Q: An arginine stands among histidines on a helix of this target, an ABM domain-containing protein from Alphaproteobacteria. The binder is a nanobody, and both chains are numbered sequentially.

Target: MIARIWRAAAARDKAALYQHHFATRVVPHLEAIDGFSGASLLRREVEGGTEVLALTLWQGLDSIRAFTGPDPDKAVVDPEAQAMLTAFDATAANYEVVVDIRQNVRGAVAAPQVERST

Starting nanobody: QLQLVESGGGLVQPGGSLRLSCEASGFTASDYANYWYRQAPGKQRELVAFITTKGVIYYADSVKGRFTISRDNAKNTVYLQMNSLRPEDTAIYYCVTSILVGGNFEDYWGKGTPVTVSS

The two are predicted to dock like this:
């Protein structure tokens, strides 16, 4: 599994526009790609605006190349996204996931906690 | 040529139901994300719902629980079932397919089908 990380920045009043764009325009196209495994958009306030970080999960580099073309390090940034951002990296970093521990806080199937055998 | 043709709009009373259809031609609708947008007079277009190639579905908060998006791949058709209609649902409804080509979104819009909810 590969974690792909891309960084950008937005003015504080444009960060919500980019978040909406990512969720409703970018993610649906990513989900059409075989080997795409998930996405998270991260944000933090920094001096001068809002930093955003796109974390995407992929089965392998071949899946990423279906998105990026031959160079898996090339960022894919549509012109609409570019208009919402004050800065963005021309490349993305691809990391091998070697430890992957995610706590199941939604253990909603822990139904006994809600329904106490009655 | 990629074409989207909406149908099923009309005049309906509050609380009523309509089913919109969007027939795709020139491409396979299930290969892409399929969207419904609407635009009321004097307002900006707003996203109503989408369905992805893997069947992930989104609804705008204003329609959640009342509208259902679905797809019939054999008919190459996307549907919007609209229940419990309200006057504020009055709009032109557009079927949209969005394709990412060379890092750019190319959006293909139907011509729209009008929906009027009025007593």
């Amino acid at each position: 599994m590969i974690a792909r990380i891309w960084r950008a920045a937005a003015a504080r009043d444009k960060a919500a526009l980019y978040q909406h764009h990512f969720a409703t325009r970018v993610v649906p196209h990513l989900e059409a790609i075989d080997g795409f495994s998930g996405a998270s958009l991260l944000r933090r306030e920094v001096e001068g605006g809002t930093e955003v970080l796109a974390l995407t999960l992929w089965q392998g580099l071949d899946s990423i190349r279906a998105f990026t073309g031959p160079d898996p390090d090339k960022a894919v940034v549509d012109p609409e996204a570019q208009a919402m951002l004050t800065a963005f990296d021309a490349t993305a970093a691809n990391y091998e996931v070697v430890v992957d521990i995610r706590q199941n806080v939604r253990g909603a199937v822990a139904a006994p906690q809600v329904e106490r055998s009655t | 040529q990629l074409q989207l043709v909406e149908s099923g709009g009309g005049l309906v009373q509050p609380g009523g139901s309509l089913r919109l259809s969007c027939e795709a031609s020139g491409f396979t609708a299930s290969d892409y994300a399929n969207y419904w947008y609407r635009q009321a007079p004097g307002k900006q277009r707003e996203l109503v719902a989408f369905i992805t190639t893997k069947g992930v579905i989104y609804y705008a908060d204003s329609v959640k629980g009342r509208f259902t998006i679905s797809r019939d791949n054999a008919k190459n058709t996307v549907y919007l079932q609209m229940n419990s209609l309200r006057p504020e649902d009055t709009a032109i409804y557009y079927c949209v397919t969005s394709i990412l080509v060379g890092g750019n979104f190319e959006d293909y819009w139907g011509k729209g089908t009008p929906v009027t909810v009025s007593s």

How do they meet?

A: That arginine, target R25, forms a salt bridge with binder D107 in CDR3, while CDR2 lies against target T24, P28, E31 and A32. All structures and binding effects here come from computation, not measurement.

Q: What do V56T in CDR2 and N104K in CDR3 do in the first round?

A: Binder V56 grazes target E31, and N104 rests on target P79. Predicted affinity is higher, making this the current lead. K104 stays on P79, while T56 hydrogen-bonds to E31, which may outweigh several lost CDR3 contacts with target H29.

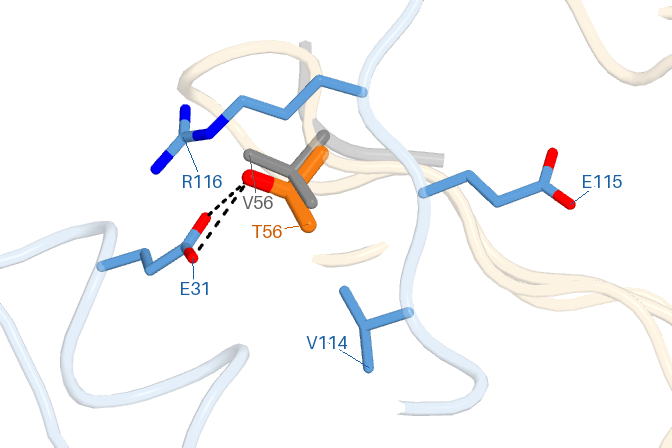
V56T, with the old side chain gray, the new one orange, and target E31, V114, E115 and R116 blue. Dashes in these pictures mark polar contacts in a single prediction; some don't hold up in repeat predictions, and the text doesn't count them.

Q: What about A33V in CDR1 with T53R in CDR2?

A: A33 skims target P28; T53 touches target A32 and hydrogen-bonds to E31's backbone. The pair brings a predicted gain and is kept. The larger V33 reaches target P28 and H29, and R53 bonds to A32's backbone. Fuller packing plausibly helps, though neither replacement is isolated.

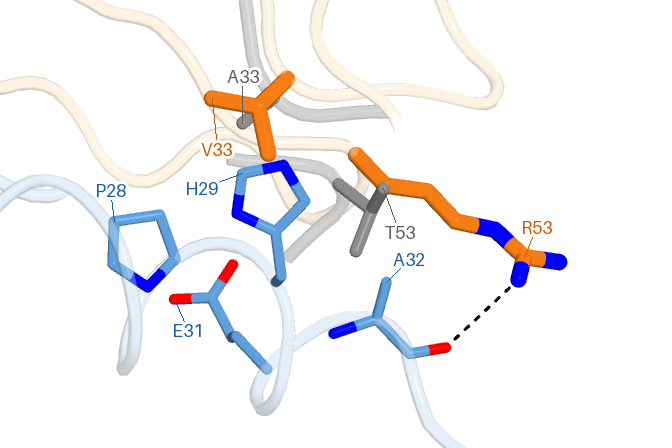
T53R and A33V with target P28, H29, E31 and A32.

Q: And Y58W in CDR2?

A: Y58 lies on target T24. The variant is predicted to bind more tightly and becomes the current lead. Tryptophan spans target H20 as well as T24, so its broader ring probably buries more surface.

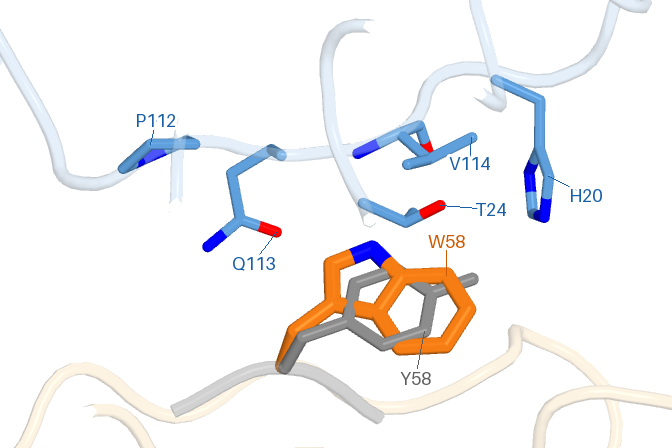
Y58W with target H20, T24 and V114.

Q: How does T52N, in the same loop, fare?

A: T52 contacts target P28 and hydrogen-bonds to E31. Predicted affinity is lower, so threonine stays. Asparagine bonds to E31 and P28's backbone but gives up the packing, suggesting that threonine's methyl group is worth more than another polar contact.

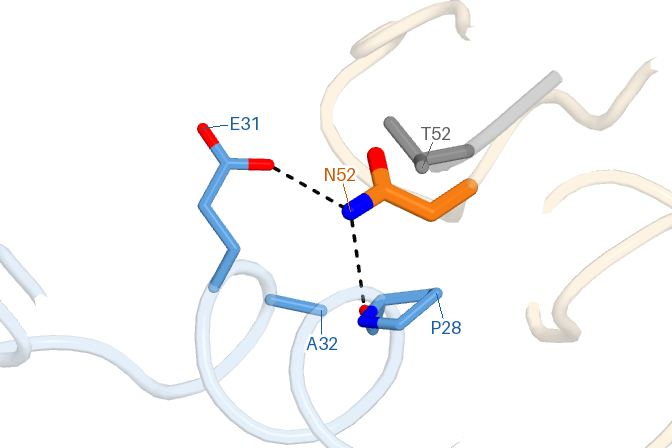
T52N with target P28, E31 and A32.

Q: What happens with W58Y plus D107F?

A: W58 covers target H20 and T24, and D107 pairs with target R25. There is a large predicted loss, and neither is kept. No reliable bound structure emerges, but phenylalanine cannot form the salt bridge, a plausible cause alongside the smaller ring at 58.

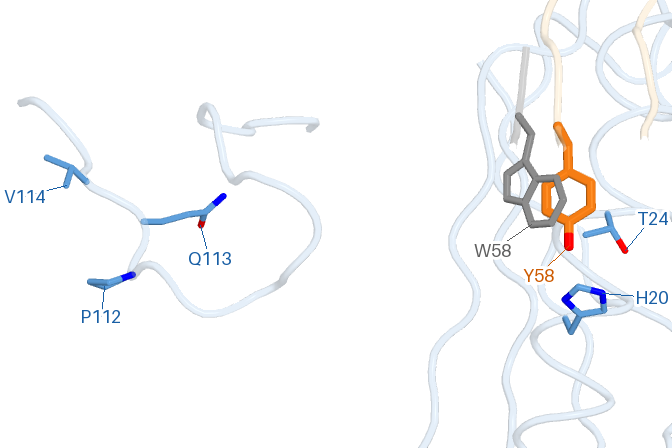
W58Y with target H20, T24 and V114.

Q: And F50R in CDR2 with S98R in CDR3?

A: F50 sits against target T24 and P28; S98 hydrogen-bonds to target R25 and H29. This is expected to be a much weaker binder and is dropped. Its placement is uncertain, though two long, positive side chains near R25 could cause crowding and repulsion.

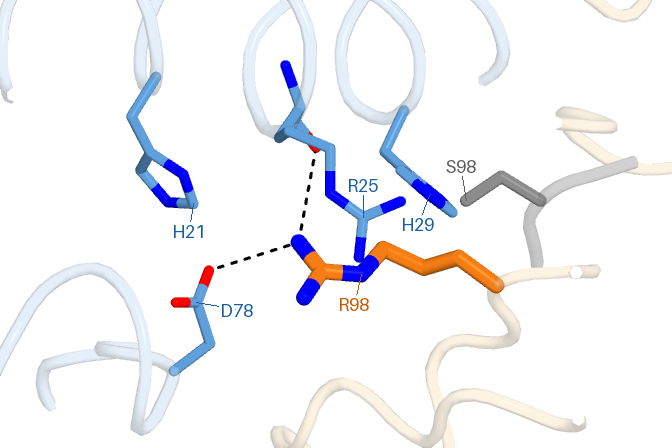
S98R with target H21, R25, H29 and D78.

Q: What of V33L with S98T?

A: V33 meets target P28 and H29, while S98 bonds to target R25 and H29. Predicted affinity is far lower, so the current lead stands. Leucine keeps valine's partners, but T98 scarcely reaches R25. The lost hydrogen bonds may be responsible, as may leucine's bulk.

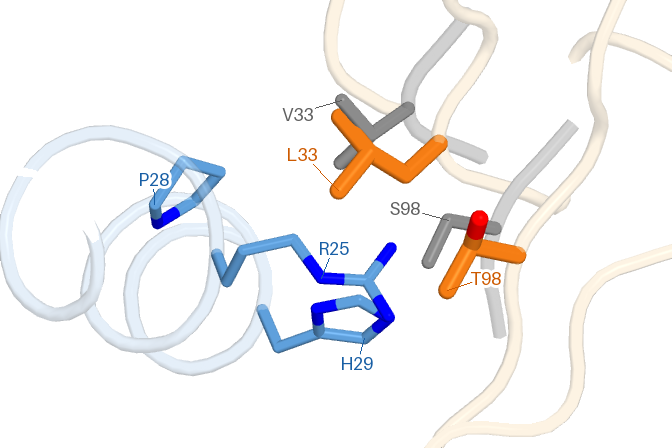
V33L and S98T with target R25, P28 and H29.

Q: Suppose W58Y comes with I99K in CDR3?

A: W58 contacts target H20 and T24; I99 only brushes target H29. Predicted affinity is essentially unchanged, and neither is adopted. Y58 loses H20, and K99 remains peripheral. Lysine may offset the smaller ring, and the result points to D107F as the likelier cause of that earlier pair's loss.

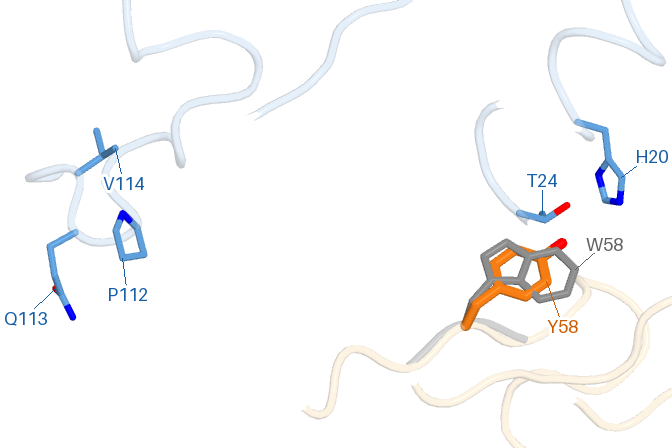
W58Y beside target H20, T24 and V114.

Q: How about R53T with I99R?

A: R53 touches target A32 and bonds to its backbone, while I99 skims target H29. This is expected to be a stronger binder and becomes the current lead. T53 touches A32 without that bond, and R99 hardly meets H29, so the contacts leave the gain unexplained.

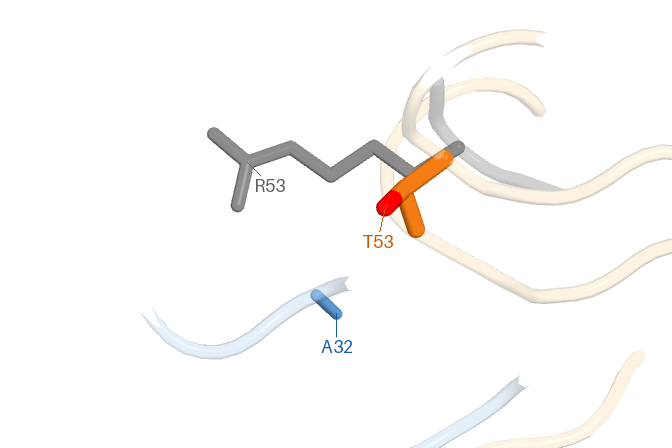
R53T with target A32.

Q: What follows from Y35L in CDR1 with F50G?

A: Y35 hydrogen-bonds to target T24's backbone and leans on R25 and H29; F50 covers target T24 and P28. The predicted loss is large, so both rings stay. L35 retains only R25, and G50 has no lasting contact. Removing both aromatics probably hollows out the interface.

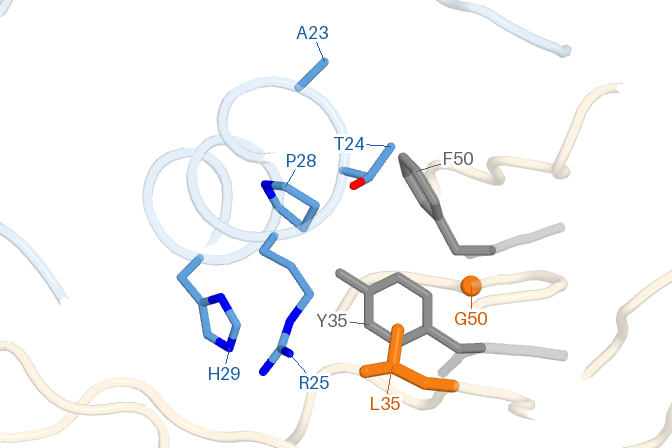
Y35L and F50G with target T24, R25, P28 and H29.

Q: And K54D in CDR2 with L100Y in CDR3?

A: K54 lies against target E31, and L100 against target H29 and F67. The variant is predicted to bind far more weakly and is set aside. With no dependable bound model, repulsion between aspartate and E31, or crowding by tyrosine, remains conjecture.

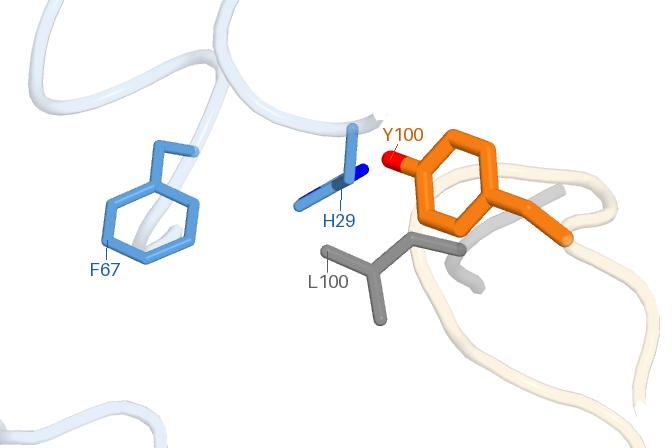
L100Y with target H29 and F67.

Q: What does the round with S98Y and L100V show?

A: S98 bonds to target R25 and H29, and L100 touches target H29 and F67. Predicted affinity is lower, and neither carries forward. The nanobody shifts, with V100 keeping both partners and CDR3 gaining backbone bonds to target A66 and F67. Y98 trades serine's hydrogen bonds for packing, possibly a poor exchange.

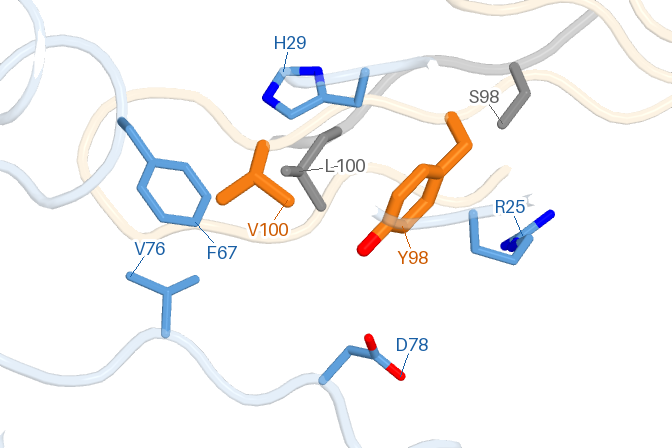
L100V and S98Y with target R25, H29 and F67.

Q: What about Y35G with F50L?

A: Y35 engages target T24, R25 and H29, and F50 target T24 and P28. A predicted loss leaves the current lead in place. L50 keeps both partners, but G35 loses steady contact and binder S98 loses its bond to R25. Leucine's retained packing may explain why this costs less than Y35L with F50G.

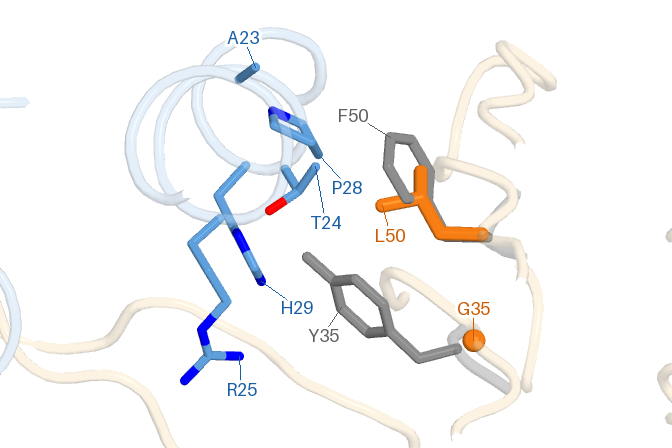
F50L and Y35G with target T24, R25, P28 and H29.

Q: And V33T with K104T?

A: V33 presses on target P28 and H29, and K104 on target P79. Predicted affinity is much lower, so both replacements are dropped. T104 still meets P79, while T33 only grazes its partners. Threonine has valine's shape, but its hydroxyl may suit this spot poorly; losing lysine could also contribute.

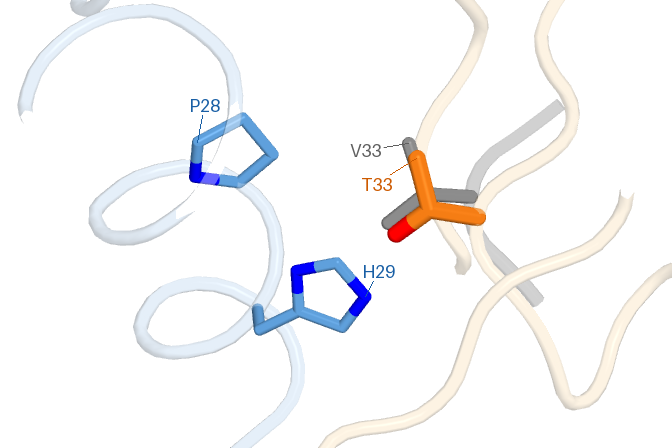
V33T with target P28 and H29.

Q: How do G55N in CDR2 and R99T fare?

A: G55 brushes target S117 and T118, and R99 target H29. Predicted binding is about level, so the current lead stays. N55 finds no steady partner and T99 remains marginal, suggesting that both positions contribute little directly.

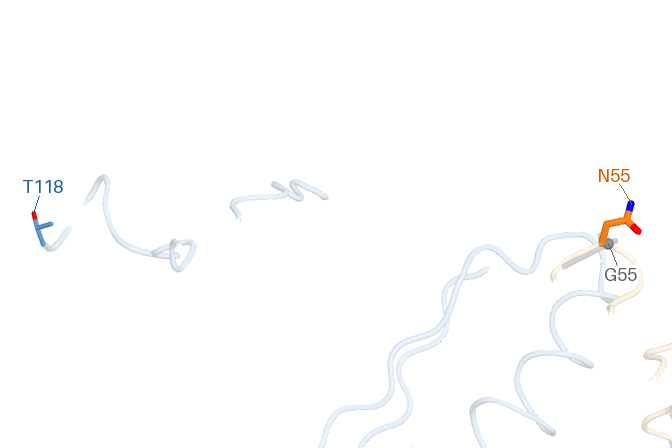
G55N with target T118.

Q: What does Y59R in CDR2 do?

A: Y59 hardly reaches target E115. Predicted affinity is about the same, and tyrosine is retained. Arginine forms a salt bridge with E115, but on a probably exposed, mobile tail, that may only repay the cost of displacing water.

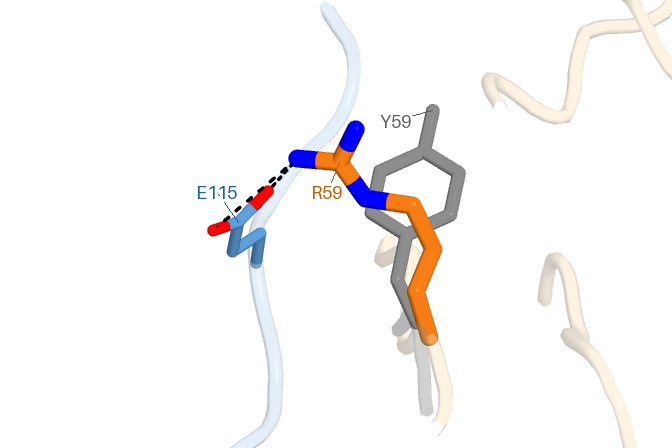
Y59R with target E115.

Q: And T56K with L100Y?

A: T56 hydrogen-bonds to target E31 and touches R116; L100 meets target H29 and F67. The variant is predicted to bind more weakly and is not kept. K56 makes a salt bridge with E31 and Y100 adds target V76, but binder T52 loses its bond to E31. The paired threonines may suit that glutamate better, although tyrosine could share the blame.

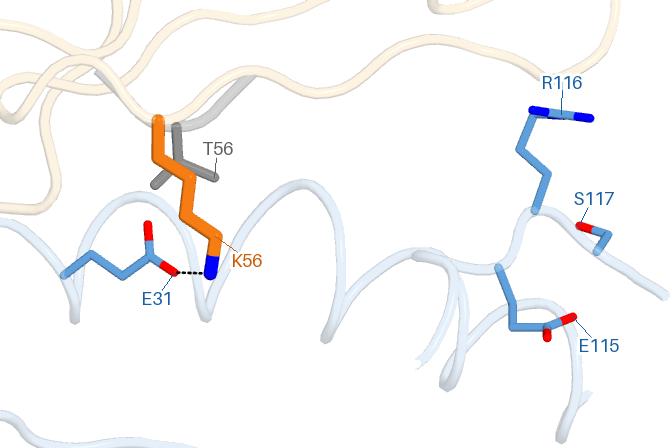
T56K with target E31, E115, R116 and S117.

Q: Which design ranks best overall?

A: The one from round nine: QLQLVESGGGLVQPGGSLRLSCEASGFTASDYVNYWYRQAPGKQRELVAFITTKGTIWYADSVKGRFTISRDNAKNTVYLQMNSLRPEDTAIYYCVTSRLVGGKFEDYWGKGTPVTVSS

It carries A33V, V56T, Y58W, I99R and N104K. Its predicted affinity is far higher than the starting nanobody's, and its interface is modelled with confidence.

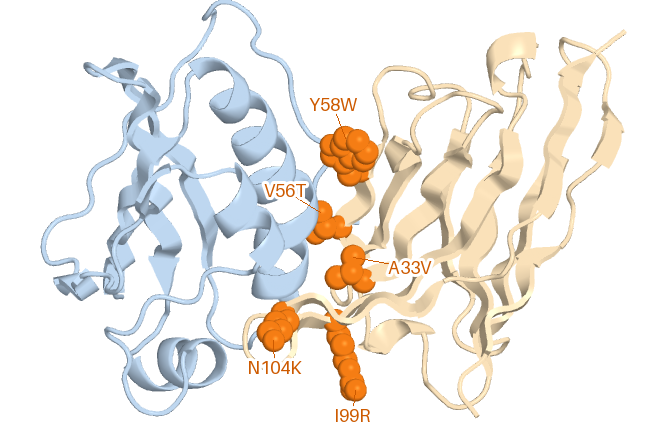
The final complex, with the target pale blue, the binder pale orange and side chains that differ from the start as orange spheres.

Q: What does this target want from a binder?

A: The predictions favor nonpolar cover along the target helix from H20 to H29: valine at binder position 33, aromatic rings at 35 and 50, and tryptophan at 58. They also favor compact polar partners, with threonines at 52 and 56 for target E31, serine at 98 for target R25 and H29, and aspartate at 107 for R25. Binder L100 and F105 add packing around target H29.

They disfavor stripping the rings at 35 and 50, enlarging 98, removing the acid at 107, making 33 bulkier or polar, or placing tyrosine at 100, though this evidence comes from paired replacements. An added hydrogen bond or salt bridge need not raise predicted affinity, particularly at the rim or where it displaces close packing.